The target is the thiamine-phosphate synthase ThiN domain-containing protein from Methanocorpusculaceae.

Target sequence: MSAAEQSQVLKALQQAHGKVMNLSRYLQPSGGVSLAYAIKNPRDIKDVAVIRGTGIGFGTDDPLVRVLLTVTRFDPDCRAVGTIRYTEEIAQVVRETIRDVAEYDPGKFPSGIISMDWGIASCCKDGVPLAIISTESKNTEPMIRFLGANPEKVANRMLIISERLTYTDI

Starting minibinder sequence: SRRSAIARAIVRKLGGIFKGPRAQEAMVDIMEDIIEELVPAEELEKMSDEELDKLVDEIAAEFKKFLAQ

Predicted starting complex, target first:
Amino acid sequence: MSAAEQSQVLKALQQAHGKVMNLSRYLQPSGGVSLAYAIKNPRDIKDVAVIRGTGIGFGTDDPLVRVLLTVTRFDPDCRAVGTIRYTEEIAQVVRETIRDVAEYDPGKFPSGIISMDWGIASCCKDGVPLAIISTESKNTEPMIRFLGANPEKVANRMLIISERLTYTDI
Amino acid sequence: SRRSAIARAIVRKLGGIFKGPRAQEAMVDIMEDIIEELVPAEELEKMSDEELDKLVDEIAAEFKKFLAQ
Repeated sequence: MSAAEQSQVLKALQQAHGKVMNLSRYLQPSGGVSLAYAIKNPRDIKDVAVIRGTGIGFGTDDPLVRVLLTVTRFDPDCRAVGTIRYTEEIAQVVRETIRDVAEYDPGKFPSGIISMDWGIASCCKDGVPLAIISTESKNTEPMIRFLGANPEKVANRMLIISERLTYTDI
Repeated sequence: SRRSAIARAIVRKLGGIFKGPRAQEAMVDIMEDIIEELVPAEELEKMSDEELDKLVDEIAAEFKKFLAQ
């Protein structure tokens, strides 16, 4: 991994995070929107940058990084992921707005088989979707994840959802 | 390795659910991780062929059940 590639990833990630500051407050989770971006052909957490709160960098052991490493194995062009706040209202808007949404229920995992990778992989059988919704279960927080080639595409999807929800607040 | 062979056997039983060789190899890697969590390596090395076949069938069946939801 070259220093130039690392710098490009960090710059793109920072720019996209700047765009998500325009999200409706309703969409922003308590810790803020998080985004991750991988270099080309990532192999482990050192190859993925994440921005969460005020921190940005490579090599963070972050669940969002693990999701990205899983999906990129199914599609090497999928190099970015991001999350927004989950509510059932937000999830429903995502389902109605985004054409390719997959879902899984962590509560339906077979006993003795525990892996977020299993749930994420099940959503990729027909290719990597534009969004993955995981529903609430015991000890498992529900999540809305957007996937794309770069963090700008991910951020733009978040902004589309934000616009739909913000318009209804008037 | 025994784990890799088992993982490939499981993915084979899933048939064409995962489209294309890239998705199938991704599933082999994920299945290797799942097997590692389910059965310690030392116990896996001690299992008979019949026990291994049963493990493959059970995991494949559970995954198919999950995918049908």

All structures and binding effects described here are predictions, and none has been measured.

What does I17Q+R22V+F66M do to the starting binder? Its loop residue I17 rests on target K125, R22 in helix 2 meets target F74 and P76, and F66 in helix 4 sits among target Y104, K108, F109, W118, G119 and S122.

Predicted binding is reduced, and the start remains the incumbent. Q17 and V22 only graze the target, M66 keeps just target F109 and W118, and binder K19 loses its backbone hydrogen bond with target K125. All three sites lose packing, so each may contribute.

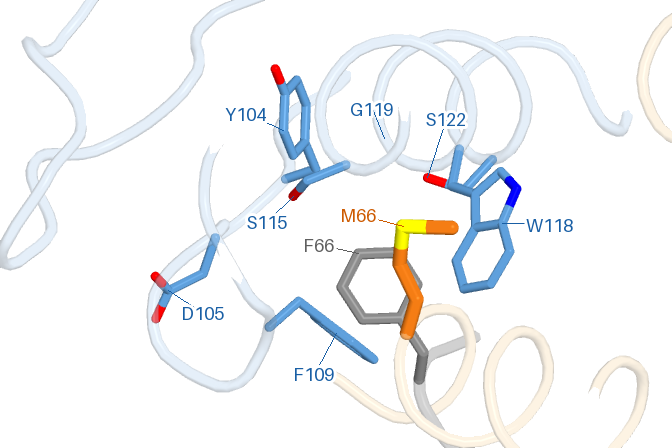
F66M is shown with the old side chain gray, the new one orange, and target residues including Y104, F109 and W118 blue. Dashes in these pictures mark polar contacts in a single prediction; the text goes by what most predictions agree on, which may be fewer bonds.

How does A26L+L38M+L67Q fare? In helix 2, A26 lies against target R73 and F74 and L38 against target I113, while L67 in helix 4 touches target S122.

Predicted binding is greatly reduced, and the binder cannot be placed reliably. Crowding at position 26 or added polarity at 67 could be responsible, but there are no dependable contacts to check.

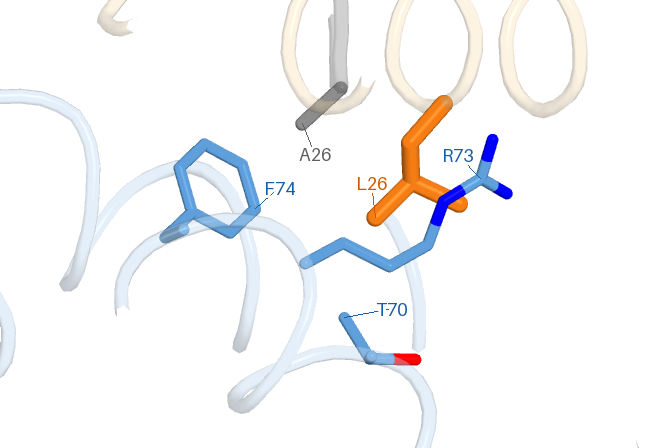
A26L appears beside target T70, R73 and F74.

What follows from M27V alone, which shortens a helix 2 side chain resting on target F74?

Predicted binding is improved, and this variant becomes the incumbent. V27 still touches target F74, binder I30 shifts from that ring to target D117 and W118, and binder F18 also reaches W118. The smaller residue may let its neighbors settle against the tryptophan, outweighing the loss of binder K19's backbone hydrogen bond.

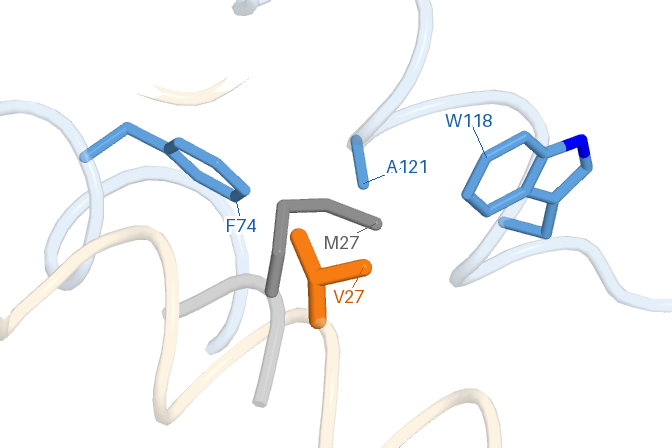
M27V is drawn with target F74, W118 and A121.

With V27 carried forward, what does A26W+I30L+L67M do? A26 contacts target R73 and F74, I30 target D117 and W118, and L67 target W118 and S122.

The variant has sharply reduced predicted binding. W26 packs against target L69, T70 and R73 and hydrogen-bonds to T70, L30 keeps the same partners, and M67 retains only target S122. Target R73, however, loses its salt bridge with binder D29 and its backbone hydrogen bond with binder R22. The bulky tryptophan may gain its contacts by displacing more useful ones.

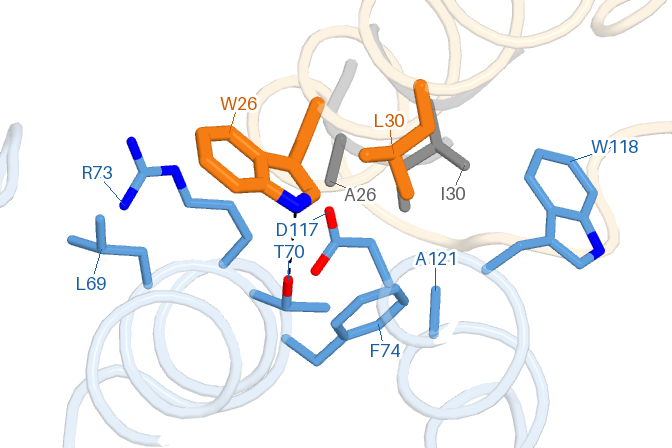
I30L and A26W are shown near target T70, R73, F74 and W118.

What happens with three leucines, I30L+F63L+F66L? I30 lies on target D117 and W118. In helix 4, F63 meets target P110, I113 and W118, and F66 meets target Y104, K108, F109, W118 and S122.

Predicted binding is reduced. L30 adds target R73, but L63 keeps only target W118, L66 touches only target P110, and binder D29's salt bridge disappears. Leucines probably cover this largely nonpolar patch less well than the two rings.

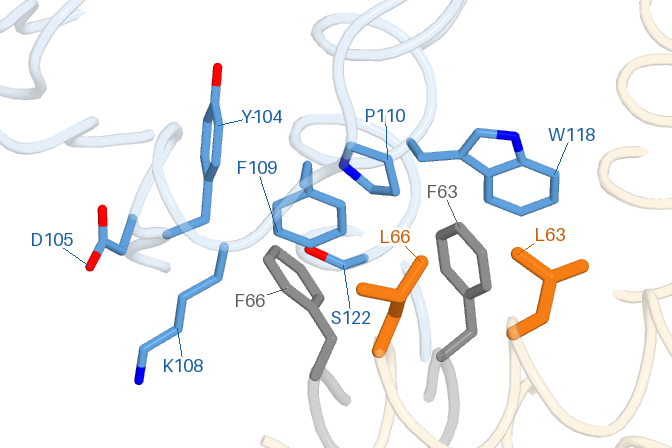
F66L and F63L face target F109, P110 and W118.

How does F18L+R22L+D29Q compare with the incumbent? Loop residue F18 touches target F74, W118, A121, S122 and K125. R22 hydrogen-bonds to the backbone of target T72 and R73 and leans on R73 and P76, while D29 pairs with the charge of target R73.

Here predicted binding is greatly reduced. L18 merely brushes target F74, L22 keeps only packing against target R73, and Q29 has no lasting partner. Aromatic packing, hydrogen bonds and a salt bridge vanish together, so their costs cannot be separated.

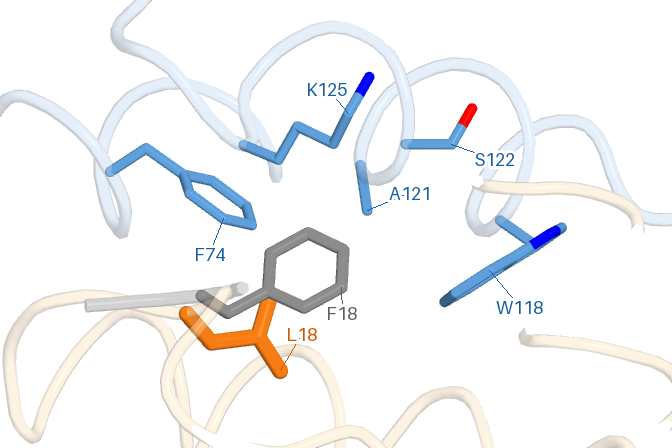
F18L is pictured among target F74, W118, A121, S122 and K125.

What does F66L do by itself, replacing the ring that contacts target Y104, K108, F109, W118 and S122?

It greatly reduces predicted binding. L66 reaches only target K108 and F109, and binder E62 and F63 lose target P110 and I113, respectively. Hydrophobicity alone seems insufficient here, and the ring's size and flatness probably matter. The three-leucine variant contains this mutation yet suffers less, a sign that effects do not simply add.

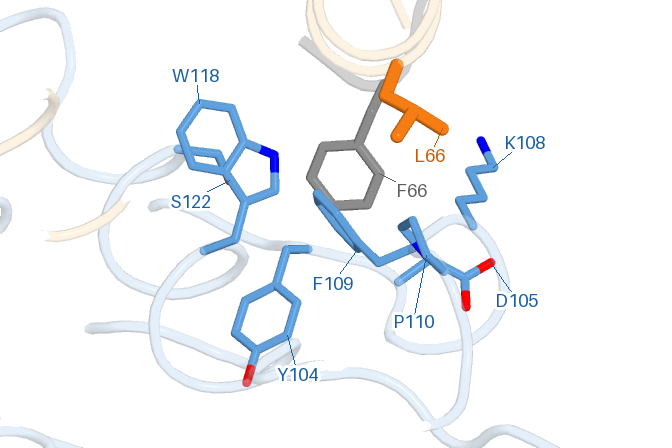
F66L is shown with target Y104, K108, F109 and W118.

What is the effect of K13Q+E25R+A26G? K13 in helix 1 has no lasting target contact, E25 in helix 2 grazes target R73, and A26 sits against target R73 and F74.

Predicted binding is much reduced. Neither Q13 nor R25 holds a contact, and G26 only skims alanine's former partners. Glycine removes a packing methyl group and tends to loosen helices, while R25 may repel target R73. Either could explain the loss.

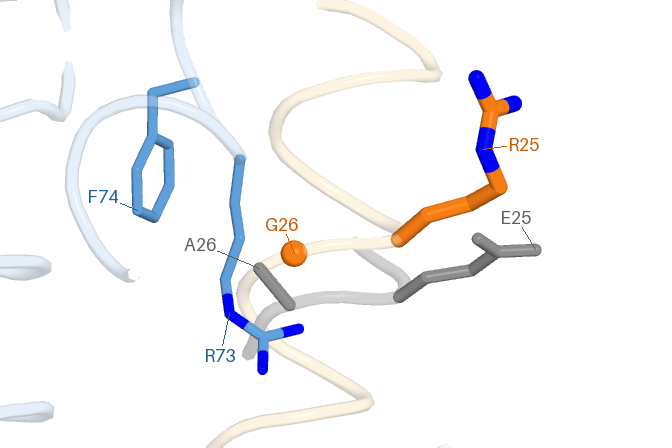
A26G and E25R appear opposite target R73 and F74.

How about G20S+E25D+L67R? Loop residue G20 has no regular target partner, E25 lightly touches target R73, and L67 rests on target W118 and S122.

The result is strongly reduced predicted binding. None of the new residues engages the target steadily, and binder I30 slips from target W118 toward R73 and F74. Losing leucine's nonpolar packing is a plausible cause, though replacing a glycine could also strain the loop.

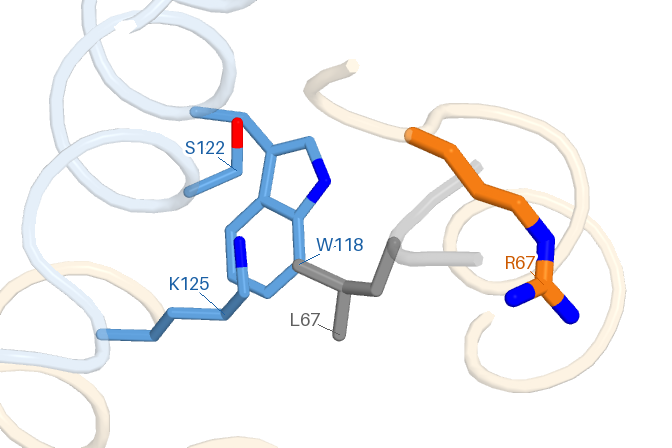
L67R is drawn near target W118, S122 and K125.

Does I30L alone matter, when it only moves the branch point of a side chain lying on target D117 and W118?

It does: predicted binding is reduced. L30 keeps both partners, while contacts shift elsewhere. Binder I34 loses target S115, binder F66 trades target S122 for P110, and binder L67 gains a backbone hydrogen bond to target K125. These mixed changes do not clearly explain the result.

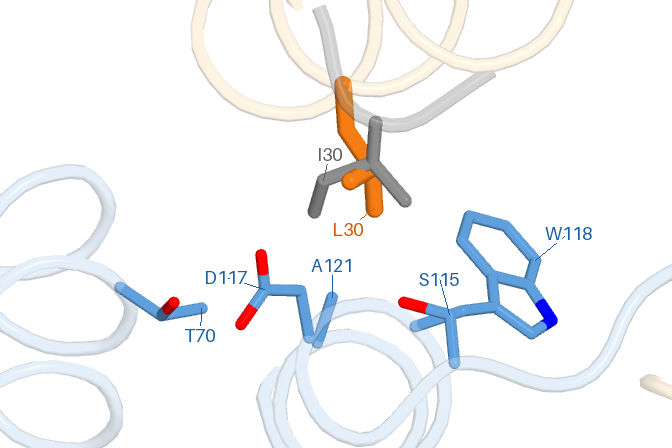
I30L sits by target T70, D117 and W118.

What comes of A26E+I30T+E62D? A26 touches target R73 and F74, I30 target D117 and W118, and E62 in helix 4 target P110.

Predicted binding is severely reduced, with no trustworthy model of the complex. Although glutamate could in principle pair with target R73, placing charged or polar groups at two nonpolar packing sites probably costs more than it returns.

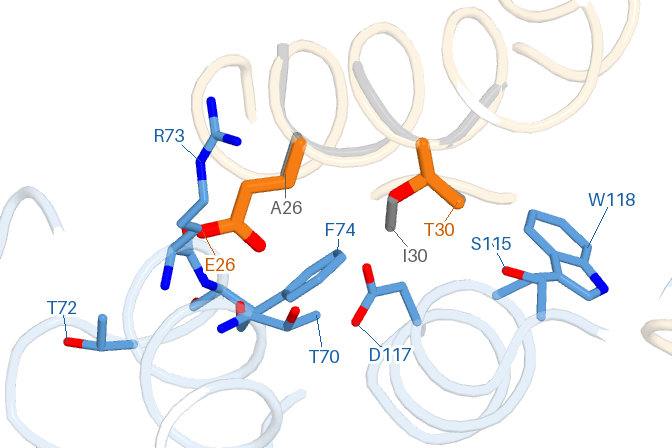
I30T and A26E are overlaid on the incumbent's pose, beside target R73, F74, D117 and W118.

What does V27A+I30L+I34H do along helix 2? V27 contacts target F74, I30 target D117 and W118, and I34 target I113 and S115.

Predicted binding is improved, and all three mutations pass into the new incumbent. A27 grazes target F74 and W118, L30 keeps its partners, and H34 grazes target W118. Binder M31 now packs against that tryptophan, and binder K19 regains its backbone hydrogen bond with target K125 and touches D126. Since I30L alone is unfavorable, the changes at 27 or 34 seem necessary, perhaps because they let the helix seat differently.

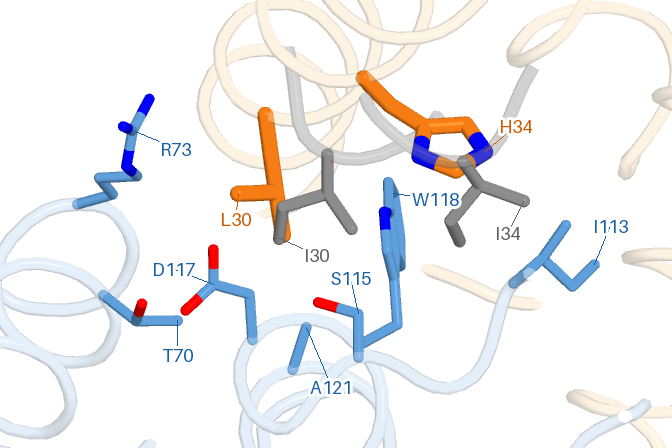
I30L and I34H are shown with target I113, S115, D117 and W118.

On this background, what does E62Y change, given that the helix 4 glutamate only brushes target P110?

Predicted binding is essentially unchanged, so the incumbent keeps E62. Y62 does pack against target P110, and binder H34 settles onto target W118. Added contact at this apparently peripheral site seems to bring little net benefit.

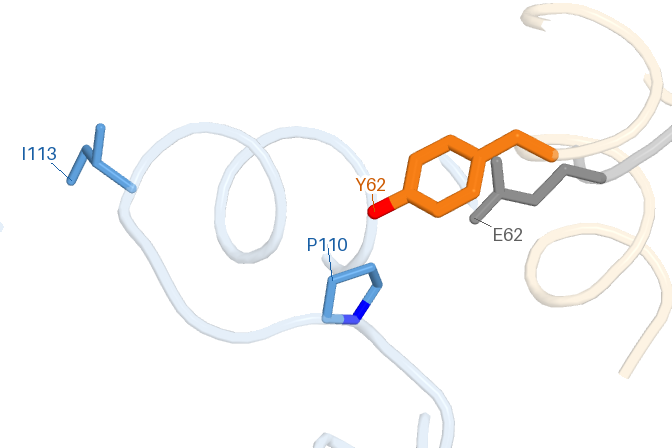
E62Y appears next to target P110 and I113.

How does H34A+F66E+L67E turn out? H34 skims target W118, F66 now rests on target F109, and L67 touches target S122 while making a backbone hydrogen bond to target K125.

Predicted binding is greatly reduced, and no reliable bound arrangement emerges. The likeliest reason is that two carboxylates, costly to strip of water, replace nonpolar packing groups, though H34A may contribute.

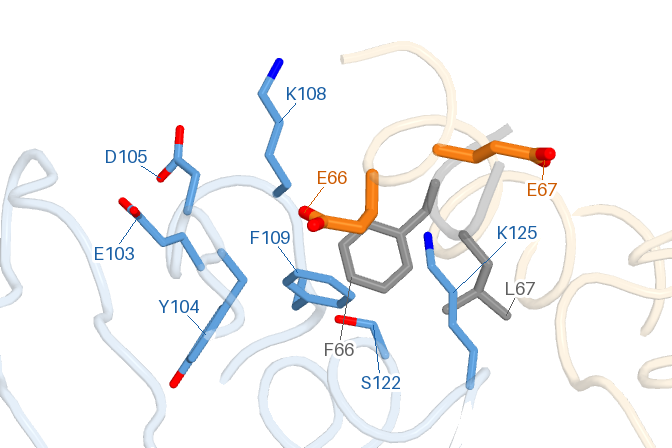
F66E and L67E are pictured with target K108, F109, S122 and K125.

What happens with F18V+R22H+A68S? F18 lies against target F74, W118 and K125, R22 meets target P76, and A68, near the binder's end, has no lasting contact.

This variant shows much reduced predicted binding, and its position on the target is uncertain. Valine probably cannot span the surface that phenylalanine covers. Both variants that replace binder F18 also replace R22, however, so the ring's own role remains an inference.

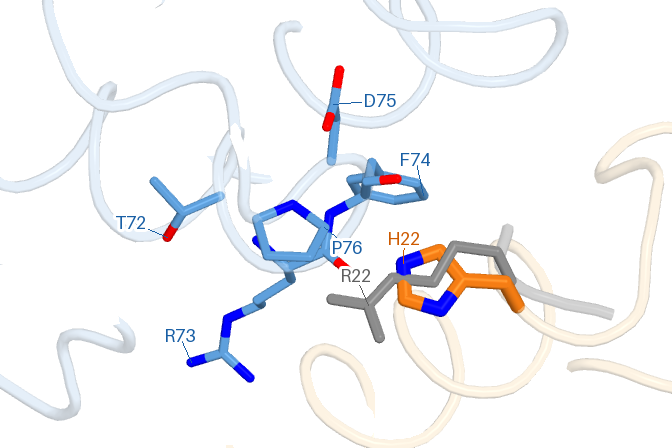
R22H is drawn beside target R73, F74 and P76.

What does I17W+K19H+L30Y bring? I17 leans on target K125, K19 shares a backbone hydrogen bond with that lysine and touches target D126, and L30 lies on target D117 and W118.

Predicted binding is sharply reduced. W17 keeps target K125 and hydrogen-bonds to the backbone of target S122, H19 preserves lysine's contacts, and Y30 adds target T70, R73 and A121. Meanwhile, binder A23 loses target F74 and binder L67 loses its hydrogen bond. The contacts hardly explain so large a drop, though the bigger rings may strain the fit.

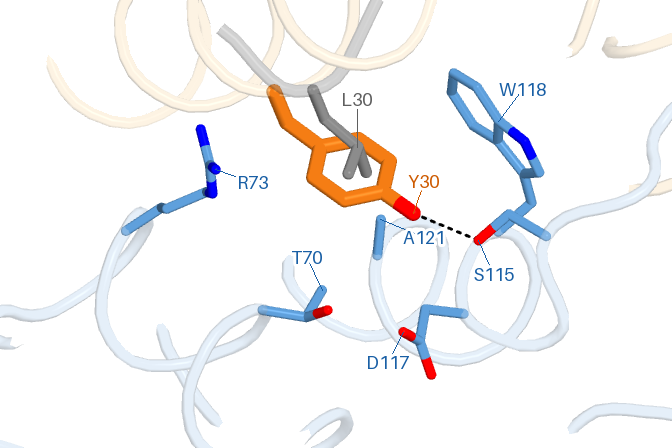
L30Y is shown among target T70, R73, D117, W118 and A121.

Where does A23E+A26L+F63W lead? In helix 2, A23 touches target F74 and A26 touches target R73 and F74, while F63 in helix 4 meets target W118.

Predicted binding is greatly reduced, leaving no dependable placement of the binder. Every mutation enlarges a residue already against the target, so crowding is plausible, and E23 also brings charge to a nonpolar ring.

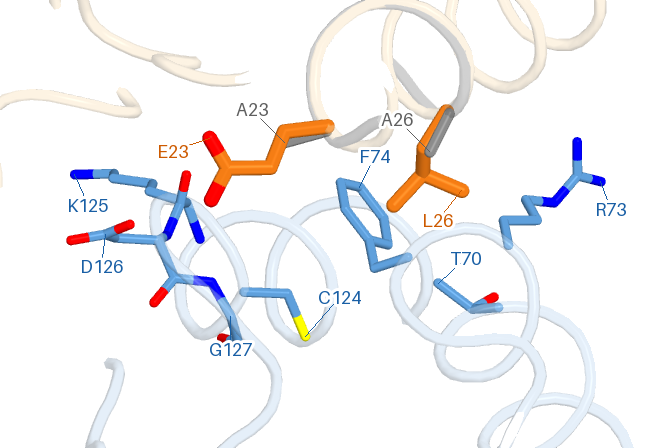
A26L and A23E are overlaid on the incumbent's pose, near target R73, F74 and K125.

The best design overall is the incumbent produced by M27V followed by V27A+I30L+I34H. It differs from the start by M27A+I30L+I34H, its predicted binding is greatly improved over the start, and its interface is modelled with confidence.

Final sequence: SRRSAIARAIVRKLGGIFKGPRAQEAAVDLMEDHIEELVPAEELEKMSDEELDKLVDEIAAEFKKFLAQ

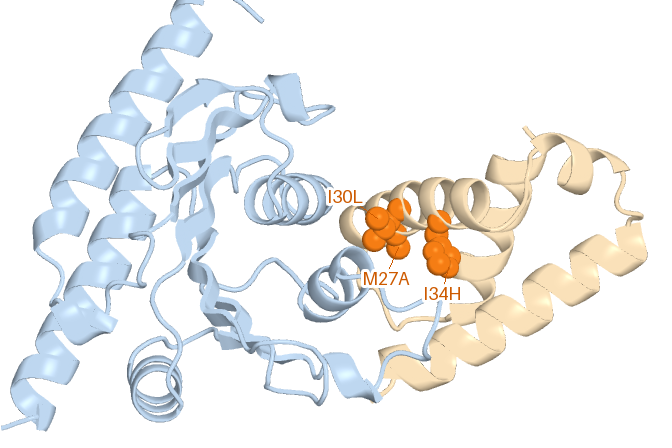
The whole final complex shows the target in pale blue and the binder in pale orange, with side chains that differ from the start as orange spheres.

The predictions favor a binder that fits closely around target F74 and W118 and extends to target F109. Binder F18 spans the first two rings, L30, M31 and F63 gather on target W118, and binder F66 covers target F109. Phenylalanine at 66 has direct support from a single mutation, whereas the case for F18, F63 and a nonpolar L67 rests on combined ones.

Facing target F74, the predictions favor small residues, with alanine at binder positions 23, 26 and 27. Leucine at 30 is favored only in the company of A27 and H34. Polar contacts border this core in the final model: binder D33 forms a salt bridge with target R73, and the backbones of binder K19 and L67 hydrogen-bond to target K125. Binder I17 and R22 add packing against target K125 and P76, respectively.

The changes to avoid, as far as these predictions show, are shrinking the phenylalanines, placing bulk or glycine at 26, and putting charged or polar side chains at 23, 30, 66 or 67. Extra contacts alone do not ensure improved predicted binding.